Side-chain substitutions in a minibinder for Cu-Zn superoxide dismutase

The target is a eukaryotic Cu-Zn superoxide dismutase, an enzyme that converts superoxide to oxygen and hydrogen peroxide.

Target sequence: MVQAVAVLKGDAGVSGVVKFEQASESEPTTVSYEIAGNSPNAERGFHIHEFGDATNGCVSAGPHFNPFKKTHGAPTDEVRHVGDMGNVKTDENGVAKGSFKDSLIKLIGPTSVVGRSVVIHAGQDDLGKGDTEESLKTGNAGPRPACGVIGLTN

The site consists mostly of loops, with a short helical stretch, and the binder is a helical miniprotein of 94 residues.

Starting binder: DNESEEERREEEADLLEILKRMAEMFMKRVPDSPEMMELLRELVELGEKHPKALFPMLIQLRRLVAKAKDPEGIREAAEELRAFIERIRKKYGQ

Co-folded model of the target and the binder:
């Protein structure tokens, strides 16, 4: 059992915690989150970015984590970045809380996401279904109001 | 300028690598369709010759991968891919 956590912080009043659990490399990773301070009743892009580098806020986190060199997609798509976690939905109080399992996100092995960053975006991820270059890269999810490095925990 | 041109070349090289990998993945999923395999090889060759077409190619290939889940879907995807290749040749040349 490996556990990791990202504490999301930023300048726009968005904050939260994202937790990861993986029993072994061959098992899916459970991702759970509680993120507050977003707009109510909205959908927001939710991705793992390549670098755990906060030297320039969330910009230095870089692109989506994409070790298999595919285009951006929905988490249910075969063609997606490893970091493509889709959208989280906020309730009437601007809180996004939920849990899901993912088979591409790993805490164990050569494509581990430990030491990379979680970013929550200010816009909705179009899930790679737009007709633009930006859709294939980022899903047009927009600015990065909060992010956090994924660190091991107990 | 030179830095902007170099950045374009690097992006086009990355996109071509993505196209090649997606085409290879698709070929492995349609081993019983020599037509689809040949069309995918042809698509990659056109992408090598016409870097400006790489984004349209990636958009189309992504859609066709999602469609090709059974023998009928594979046949439909091949017809669409053939038509798409013809459109690329008309727009960008041989």
């Amino acid at each position: 059992m490996v556990q990791a956590v990202a504490v999301l912080k930023g300048d726009a009043g968005v904050s939260g915690v994202v937790k990861f659990e993986q029993a072994s490399e061959s098992e899916p990773t459970t991702v759970s989150y509680e993120i507050a301070g977003n707009s109510p009743n909205a959908e927001r892009g939710f991705h793992i970015h390549e670098f755990g580098d906060a030297t320039n806020g969330c910009v230095s986190a870089g692109p989506h984590f994409n070790p298999f060199k595919k285009t951006h997609g929905a988490p249910t798509d075969e063609v997606r970045h490893v970091g493509d976690m889709g959208n989280v939905k906020t309730d009437e109080n601007g809180v996004a809380k939920g849990s899901f399992k993912d088979s591409l996100i790993k805490l164990i092995g050569p494509t581990s996401v430990v030491g990379r960053s979680v970013v929550i975006h200010a816009g909705q991820d179009d899930l790679g279904k737009g007709d633009t270059e930006e859709s294939l890269k980022t899903g047009n999810a927009g600015p990065r109001p909060a992010c956090g490095v994924i660190g091991l925990t107990n | 300028d030179n830095e902007s041109e170099e950045e374009r070349r690097e992006e086009e090289a990355d996109l071509l690598e993505i196209l090649k990998r997606m085409a290879e993945m698709f070929m492995k999923r349609v081993p019983d369709s020599p037509e689809m395999m040949e069309l995918l090889r042809e698509l990659v060759e056109l992408g090598e010759k016409h870097p400006k077409a790489l984004f349209p190619m990636l958009i189309q290939l992504r859609r066709l991968v999602a469609k090709a889940k059974d023998p009928e879907g594979i046949r439909e995807a091949a017809e669409e891919l053939r038509a798409f290749i013809e459109r690329i040749r008309k727009k960008y040349g041989q």

On the target, the site takes in loop residues from Asn66 to Val79 and from Leu127 to Thr132, along with the helical Glu133, Leu136 and Lys137. All structures here are computed, so every effect on binding is a prediction rather than a measurement. Each step makes one substitution in the template, meaning the best design so far, and is judged against it.

Step 1. Binder Arg63, on helix 3, changes to Lys. The starting design cannot be placed reliably on the target, so the arginine's contacts are unknown. The predicted effect on binding is favorable, and this variant becomes the template. Lys63 forms a salt bridge with target Asp131. Both side chains are positive, so the advantage may lie in how lysine's shorter reach and smaller charged group fit here.

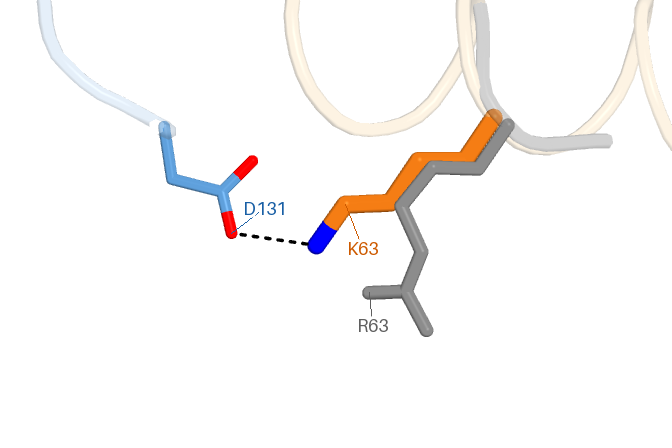
Arg63 to Lys beside target Asp131, with the old side chain in gray, the new one in orange and the target in blue. Dashes in these pictures mark polar contacts in a single prediction; a bond that most other predictions lack is treated as absent in the text.

Step 2. Binder Ile59, which rests against target Asp131 and Leu136 from helix 3, changes to Tyr. This is expected to leave binding about as it is, and the template stays. Tyrosine keeps the Leu136 contact and hydrogen-bonds to Asp131, but the binder's Lys63 loses its salt bridge to that aspartate. One polar interaction may simply replace another.

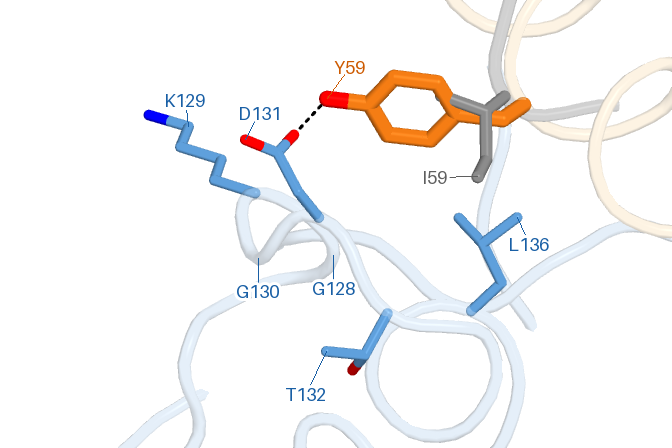
Ile59 to Tyr, with target residues including Asp131, Thr132 and Leu136.

Step 3. On helix 1, binder Arg21 lies against target Lys69 and changes to Asn. The modeled consequence for complex formation is a gain, so Asn21 is carried forward. It hydrogen-bonds to the backbone of target Phe68, while binder Met25 picks up target Val79. A short, neutral, polar side chain probably suits this loop because it can engage the backbone without putting positive charge beside a lysine.

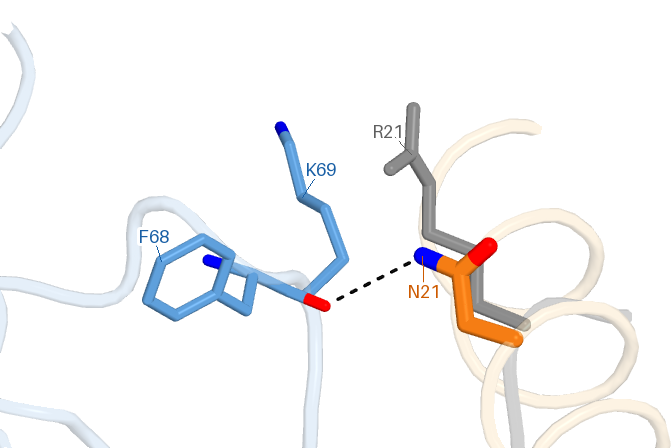
Arg21 to Asn near target Phe68 and Lys69.

Step 4. Binder Glu11 on helix 1 changes to Arg. The glutamate pairs with target Lys137 but also sits near the negative Glu133. The predicted effect is essentially neutral, and Glu11 stays. Arginine bridges to Glu133 instead, and binder Ile59 loses touch with target Leu136. With opposite charges side by side on the target, reversing the binder's charge seems only to exchange partners.

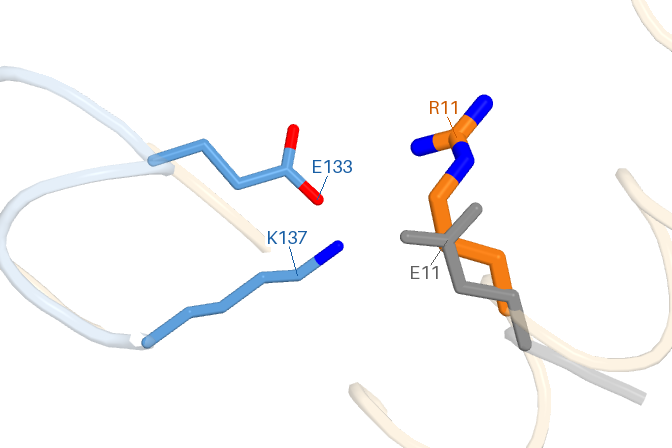
Glu11 to Arg with target Glu133 and Lys137.

Step 5. Binder Ile85, on helix 4 and without lasting target contact, changes to Leu. Binding is expected to remain much the same, and the substitution is set aside. Leucine makes no lasting contact either, as seems reasonable for a conservative exchange away from the interface.

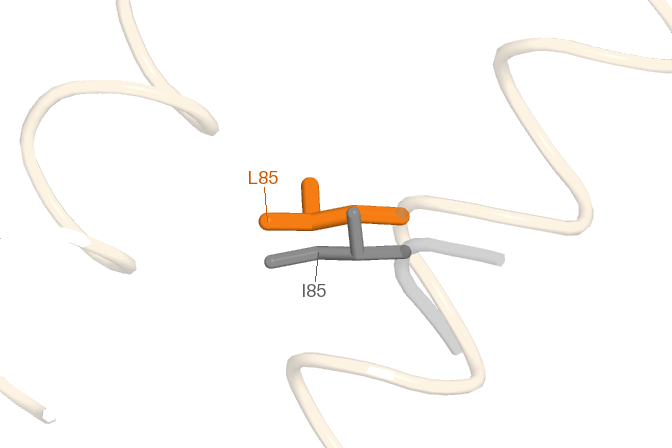
Ile85 to Leu, with no target residue near enough to draw.

Step 6. Binder Glu17, which lies along target Lys69 from helix 1, changes to Tyr. The computed result is a loss in binding, so the template keeps Glu17. Tyrosine still touches Lys69, which suggests that contact alone is insufficient and that the negative charge near this lysine matters.

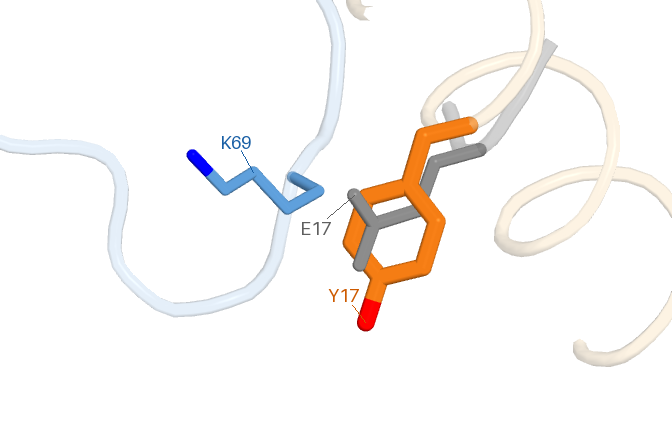
Glu17 to Tyr beside target Lys69.

Step 7. Binder Phe55 on helix 3, in contact with target Glu133 and Leu136, changes to Arg. The predicted effect is strongly unfavorable, and the variant is dropped. The binder no longer has a dependable placement, so there are no new contacts to interpret. A long, charged side chain may be hard to accommodate near Leu136, even with a glutamate close by.

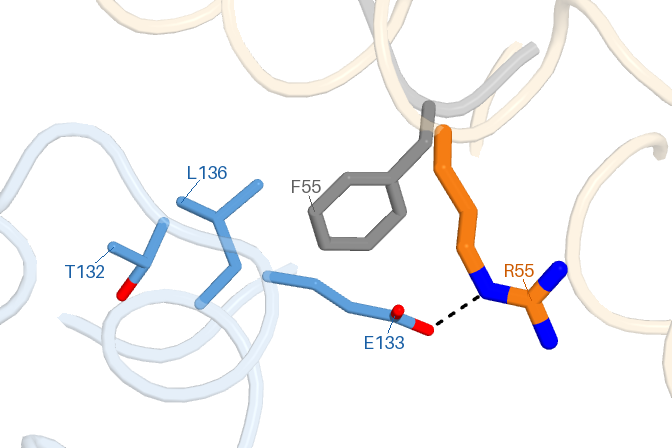
Phe55 to Arg with target Thr132, Glu133 and Leu136.

Step 8. Binder Met25 on helix 1, touching target Glu78 and Val79, changes to Phe. This is expected to make little difference to binding, and Met25 stays. The ring adds contact with target Lys70, and the binder's own Lys69 pairs with target Glu78, but binder Asn21 loses its backbone hydrogen bond. The gains and the loss plausibly cancel.

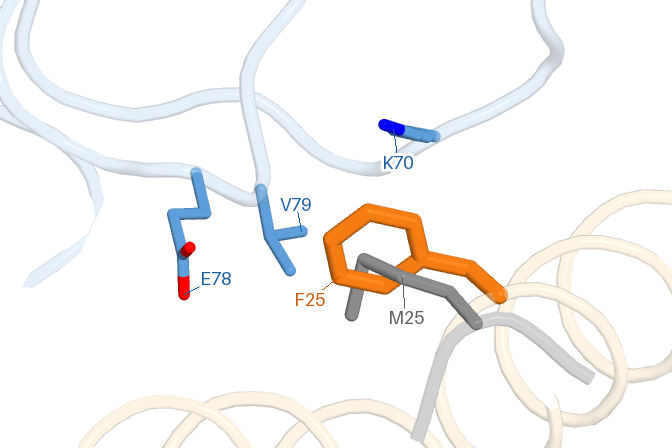
Met25 to Phe among target Lys70, Glu78 and Val79.

Step 9. Binder Glu17, still against target Lys69, changes to Met. Modeled complex formation suffers, and the template is unchanged. Methionine holds no steady contact with the target. Two different uncharged replacements have now fared worse, strengthening the inference that this position benefits from an acid.

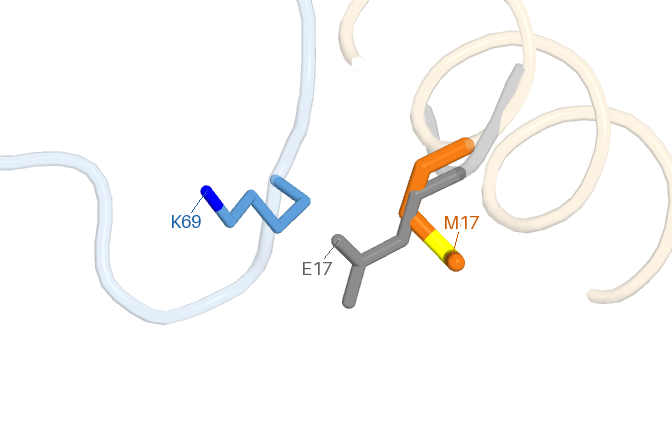
Glu17 to Met near target Lys69.

Step 10. Binder Phe55, whose ring meets target Glu133 and Leu136, changes to Val. The predicted effect is strongly favorable, and Val55 enters the template. Valine touches only Glu133. Elsewhere, binder Arg8 gains a salt bridge to that glutamate, while binder Asn21 loses its hydrogen bond to target Phe68. A compact nonpolar group may let the helices settle better against the site, although the contacts alone do not explain so large a gain.

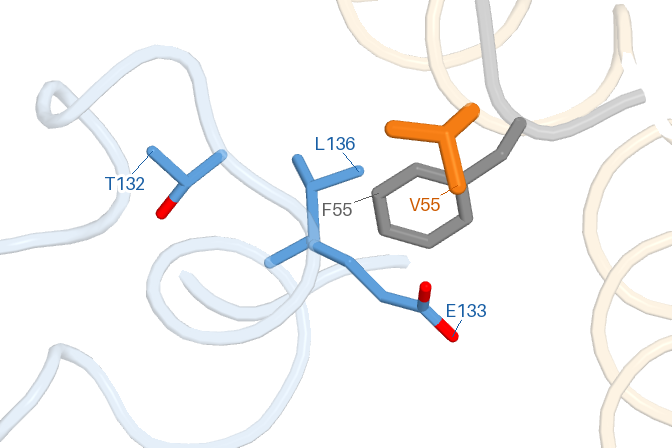
Phe55 to Val with target Thr132, Glu133 and Leu136.

Step 11. Binder Asn21, now simply resting against target Lys69, changes to Ser. This is expected to improve binding, and Ser21 is kept. Serine retains that contact and hydrogen-bonds to the backbones of both Phe68 and Lys69 on the target. Its shorter side chain probably matches the distance to the loop better in this template.

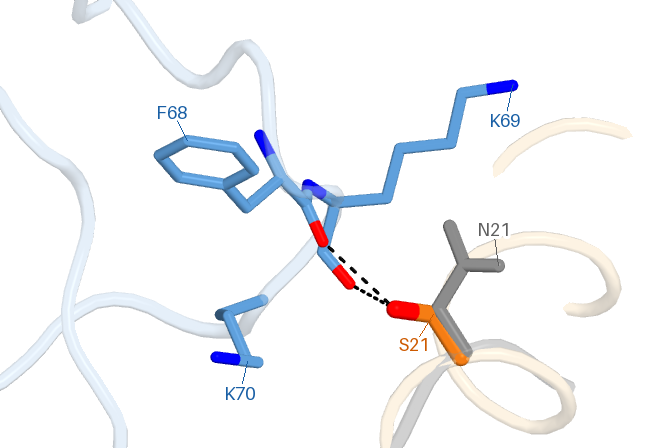
Asn21 to Ser beside target Phe68, Lys69 and Lys70.

Step 12. Binder Met22 on helix 1, which spans target Lys70, Thr71 and Val79, changes to Ile. The models show no real difference in complex formation, so Met22 remains. Isoleucine keeps only Val79, but binder Ser21 gains a hydrogen bond to target Lys70 and binder Arg62 reaches target Lys129. These additions may offset the shorter reach.

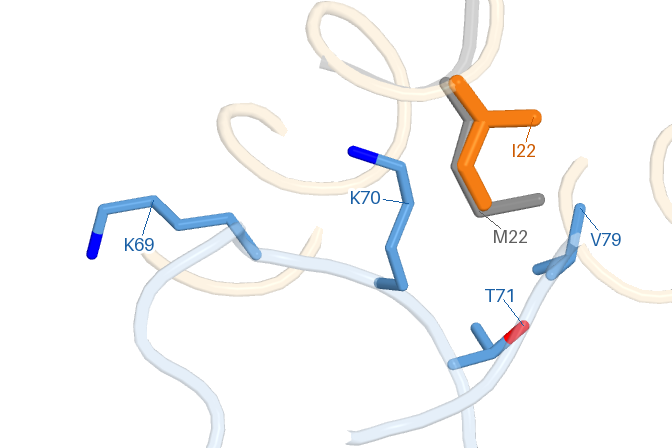
Met22 to Ile with target Lys69, Lys70, Thr71 and Val79.

Step 13. Binder Arg29 on helix 1, which leans on target Glu78 and forms a salt bridge with it, changes to Lys. The predicted effect is negligible, and Arg29 stays. Lysine preserves the salt bridge, suggesting that positive charge matters more here than the shape carrying it.

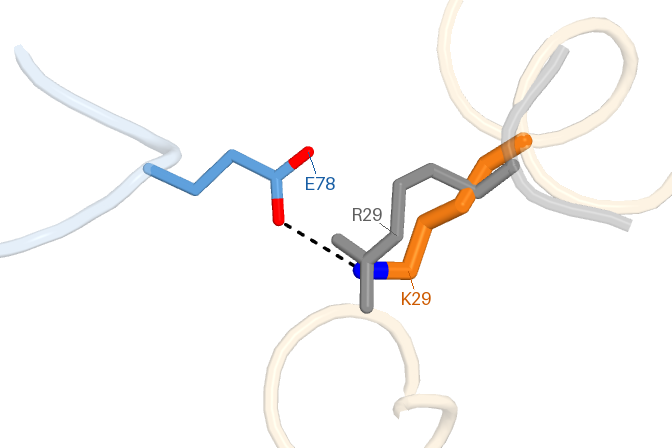
Arg29 to Lys opposite target Glu78.

Step 14. Binder Leu58 on helix 3, seated against target Thr71, changes to Val. This is expected to weaken binding greatly and is not kept. Valine touches target Leu136 instead, and binder Met22 loses target Lys70 and Thr71. Valine is probably too short to maintain the packing around Thr71, and new polar contacts from binder Arg62 and Lys69 do not appear to compensate.

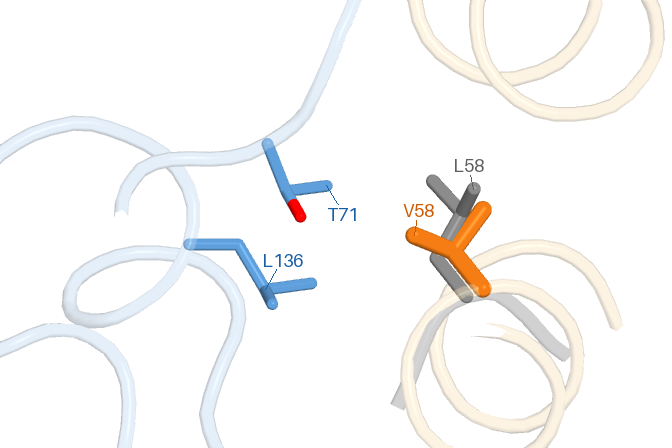
Leu58 to Val with target Thr71 and Leu136.

Step 15. Binder Leu58, again starting against target Thr71, changes to Phe. The modeled consequence is a large loss in binding, and Leu58 stays. The ring reaches both Thr71 and Leu136 on the target, but binder Met22 loses the former and binder Ile59 the latter. Despite new contacts elsewhere, the added bulk seems to displace its neighbors. With valine also faring poorly, this position appears to need leucine's particular size and shape.

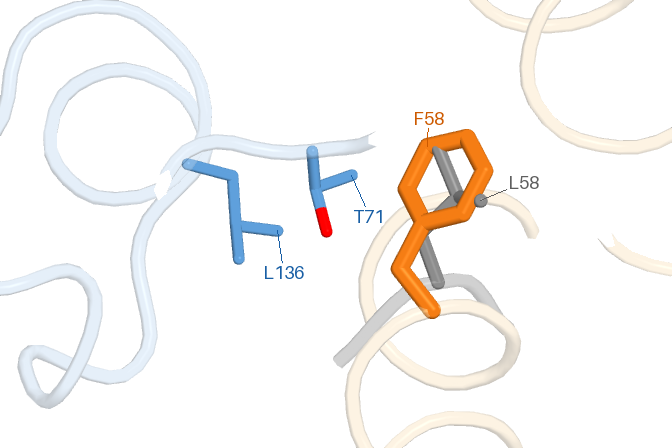
Leu58 to Phe with target Thr71 and Leu136.

Step 16. Binder Arg8 on helix 1 changes to Asn. The arginine bridges to target Glu133 while lying near the positive Lys137. The predicted effect is unfavorable, so Arg8 is retained. Asparagine makes no persistent target contact, which suggests that the salt bridge is worth more than relief from the nearby like charge.

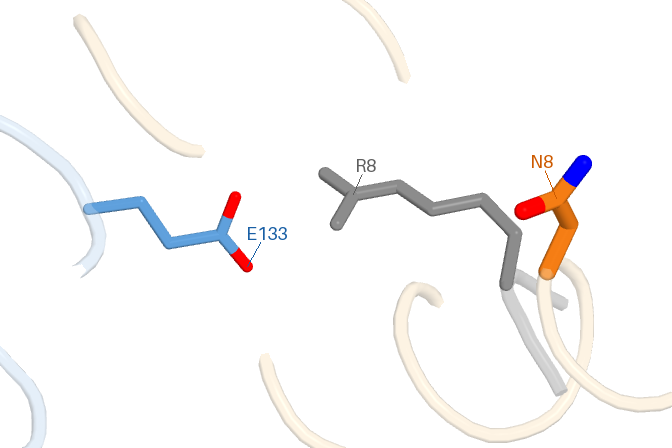
Arg8 to Asn near target Glu133.

The best design overall is the template from step 11. It differs from the start by Arg21 to Ser, Phe55 to Val and Arg63 to Lys, and it is predicted to bind far better, with a confidently modeled interface.

Final binder: DNESEEERREEEADLLEILKSMAEMFMKRVPDSPEMMELLRELVELGEKHPKALVPMLIQLRKLVAKAKDPEGIREAAEELRAFIERIRKKYGQ

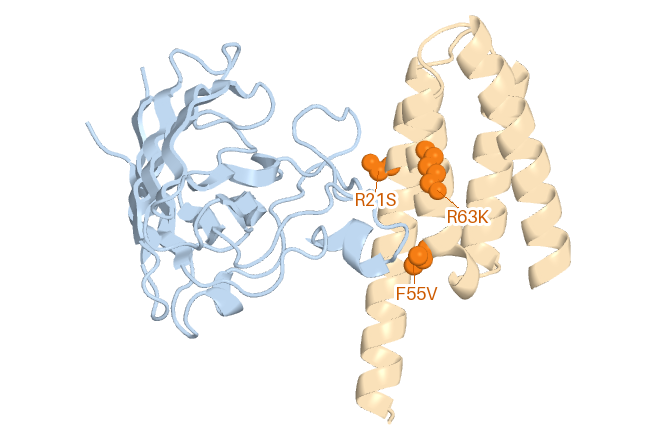
The final complex, with the target in pale blue, the binder in pale orange and the substituted Ser21, Val55 and Lys63 side chains as orange spheres.

The predictions favor a binder that presents helices 1 and 3 with a closely fitted nonpolar center. Binder Leu58 and Met22 meet target Thr71, supported by binder Ile18, Met25, Ile59 and Val65 on the surrounding surface. Position 55 does best with compact valine, and position 21 with a small polar side chain that can hydrogen-bond to the target's loop backbone.

Around that center, the models favor complementary charges. In the final complex, binder Arg8 pairs with target Glu133, Glu11 with Lys137, Glu17 with Lys69, Arg29 with Glu78, Arg62 with Asp77 and Lys63 with Asp131. The predictions argue against uncharged replacements at binder positions 8 and 17, arginine at 21, 55 or 63, and either shrinking or enlarging Leu58. They also favor judging a new contact together with what its neighbors lose, since added contact often brings no predicted gain.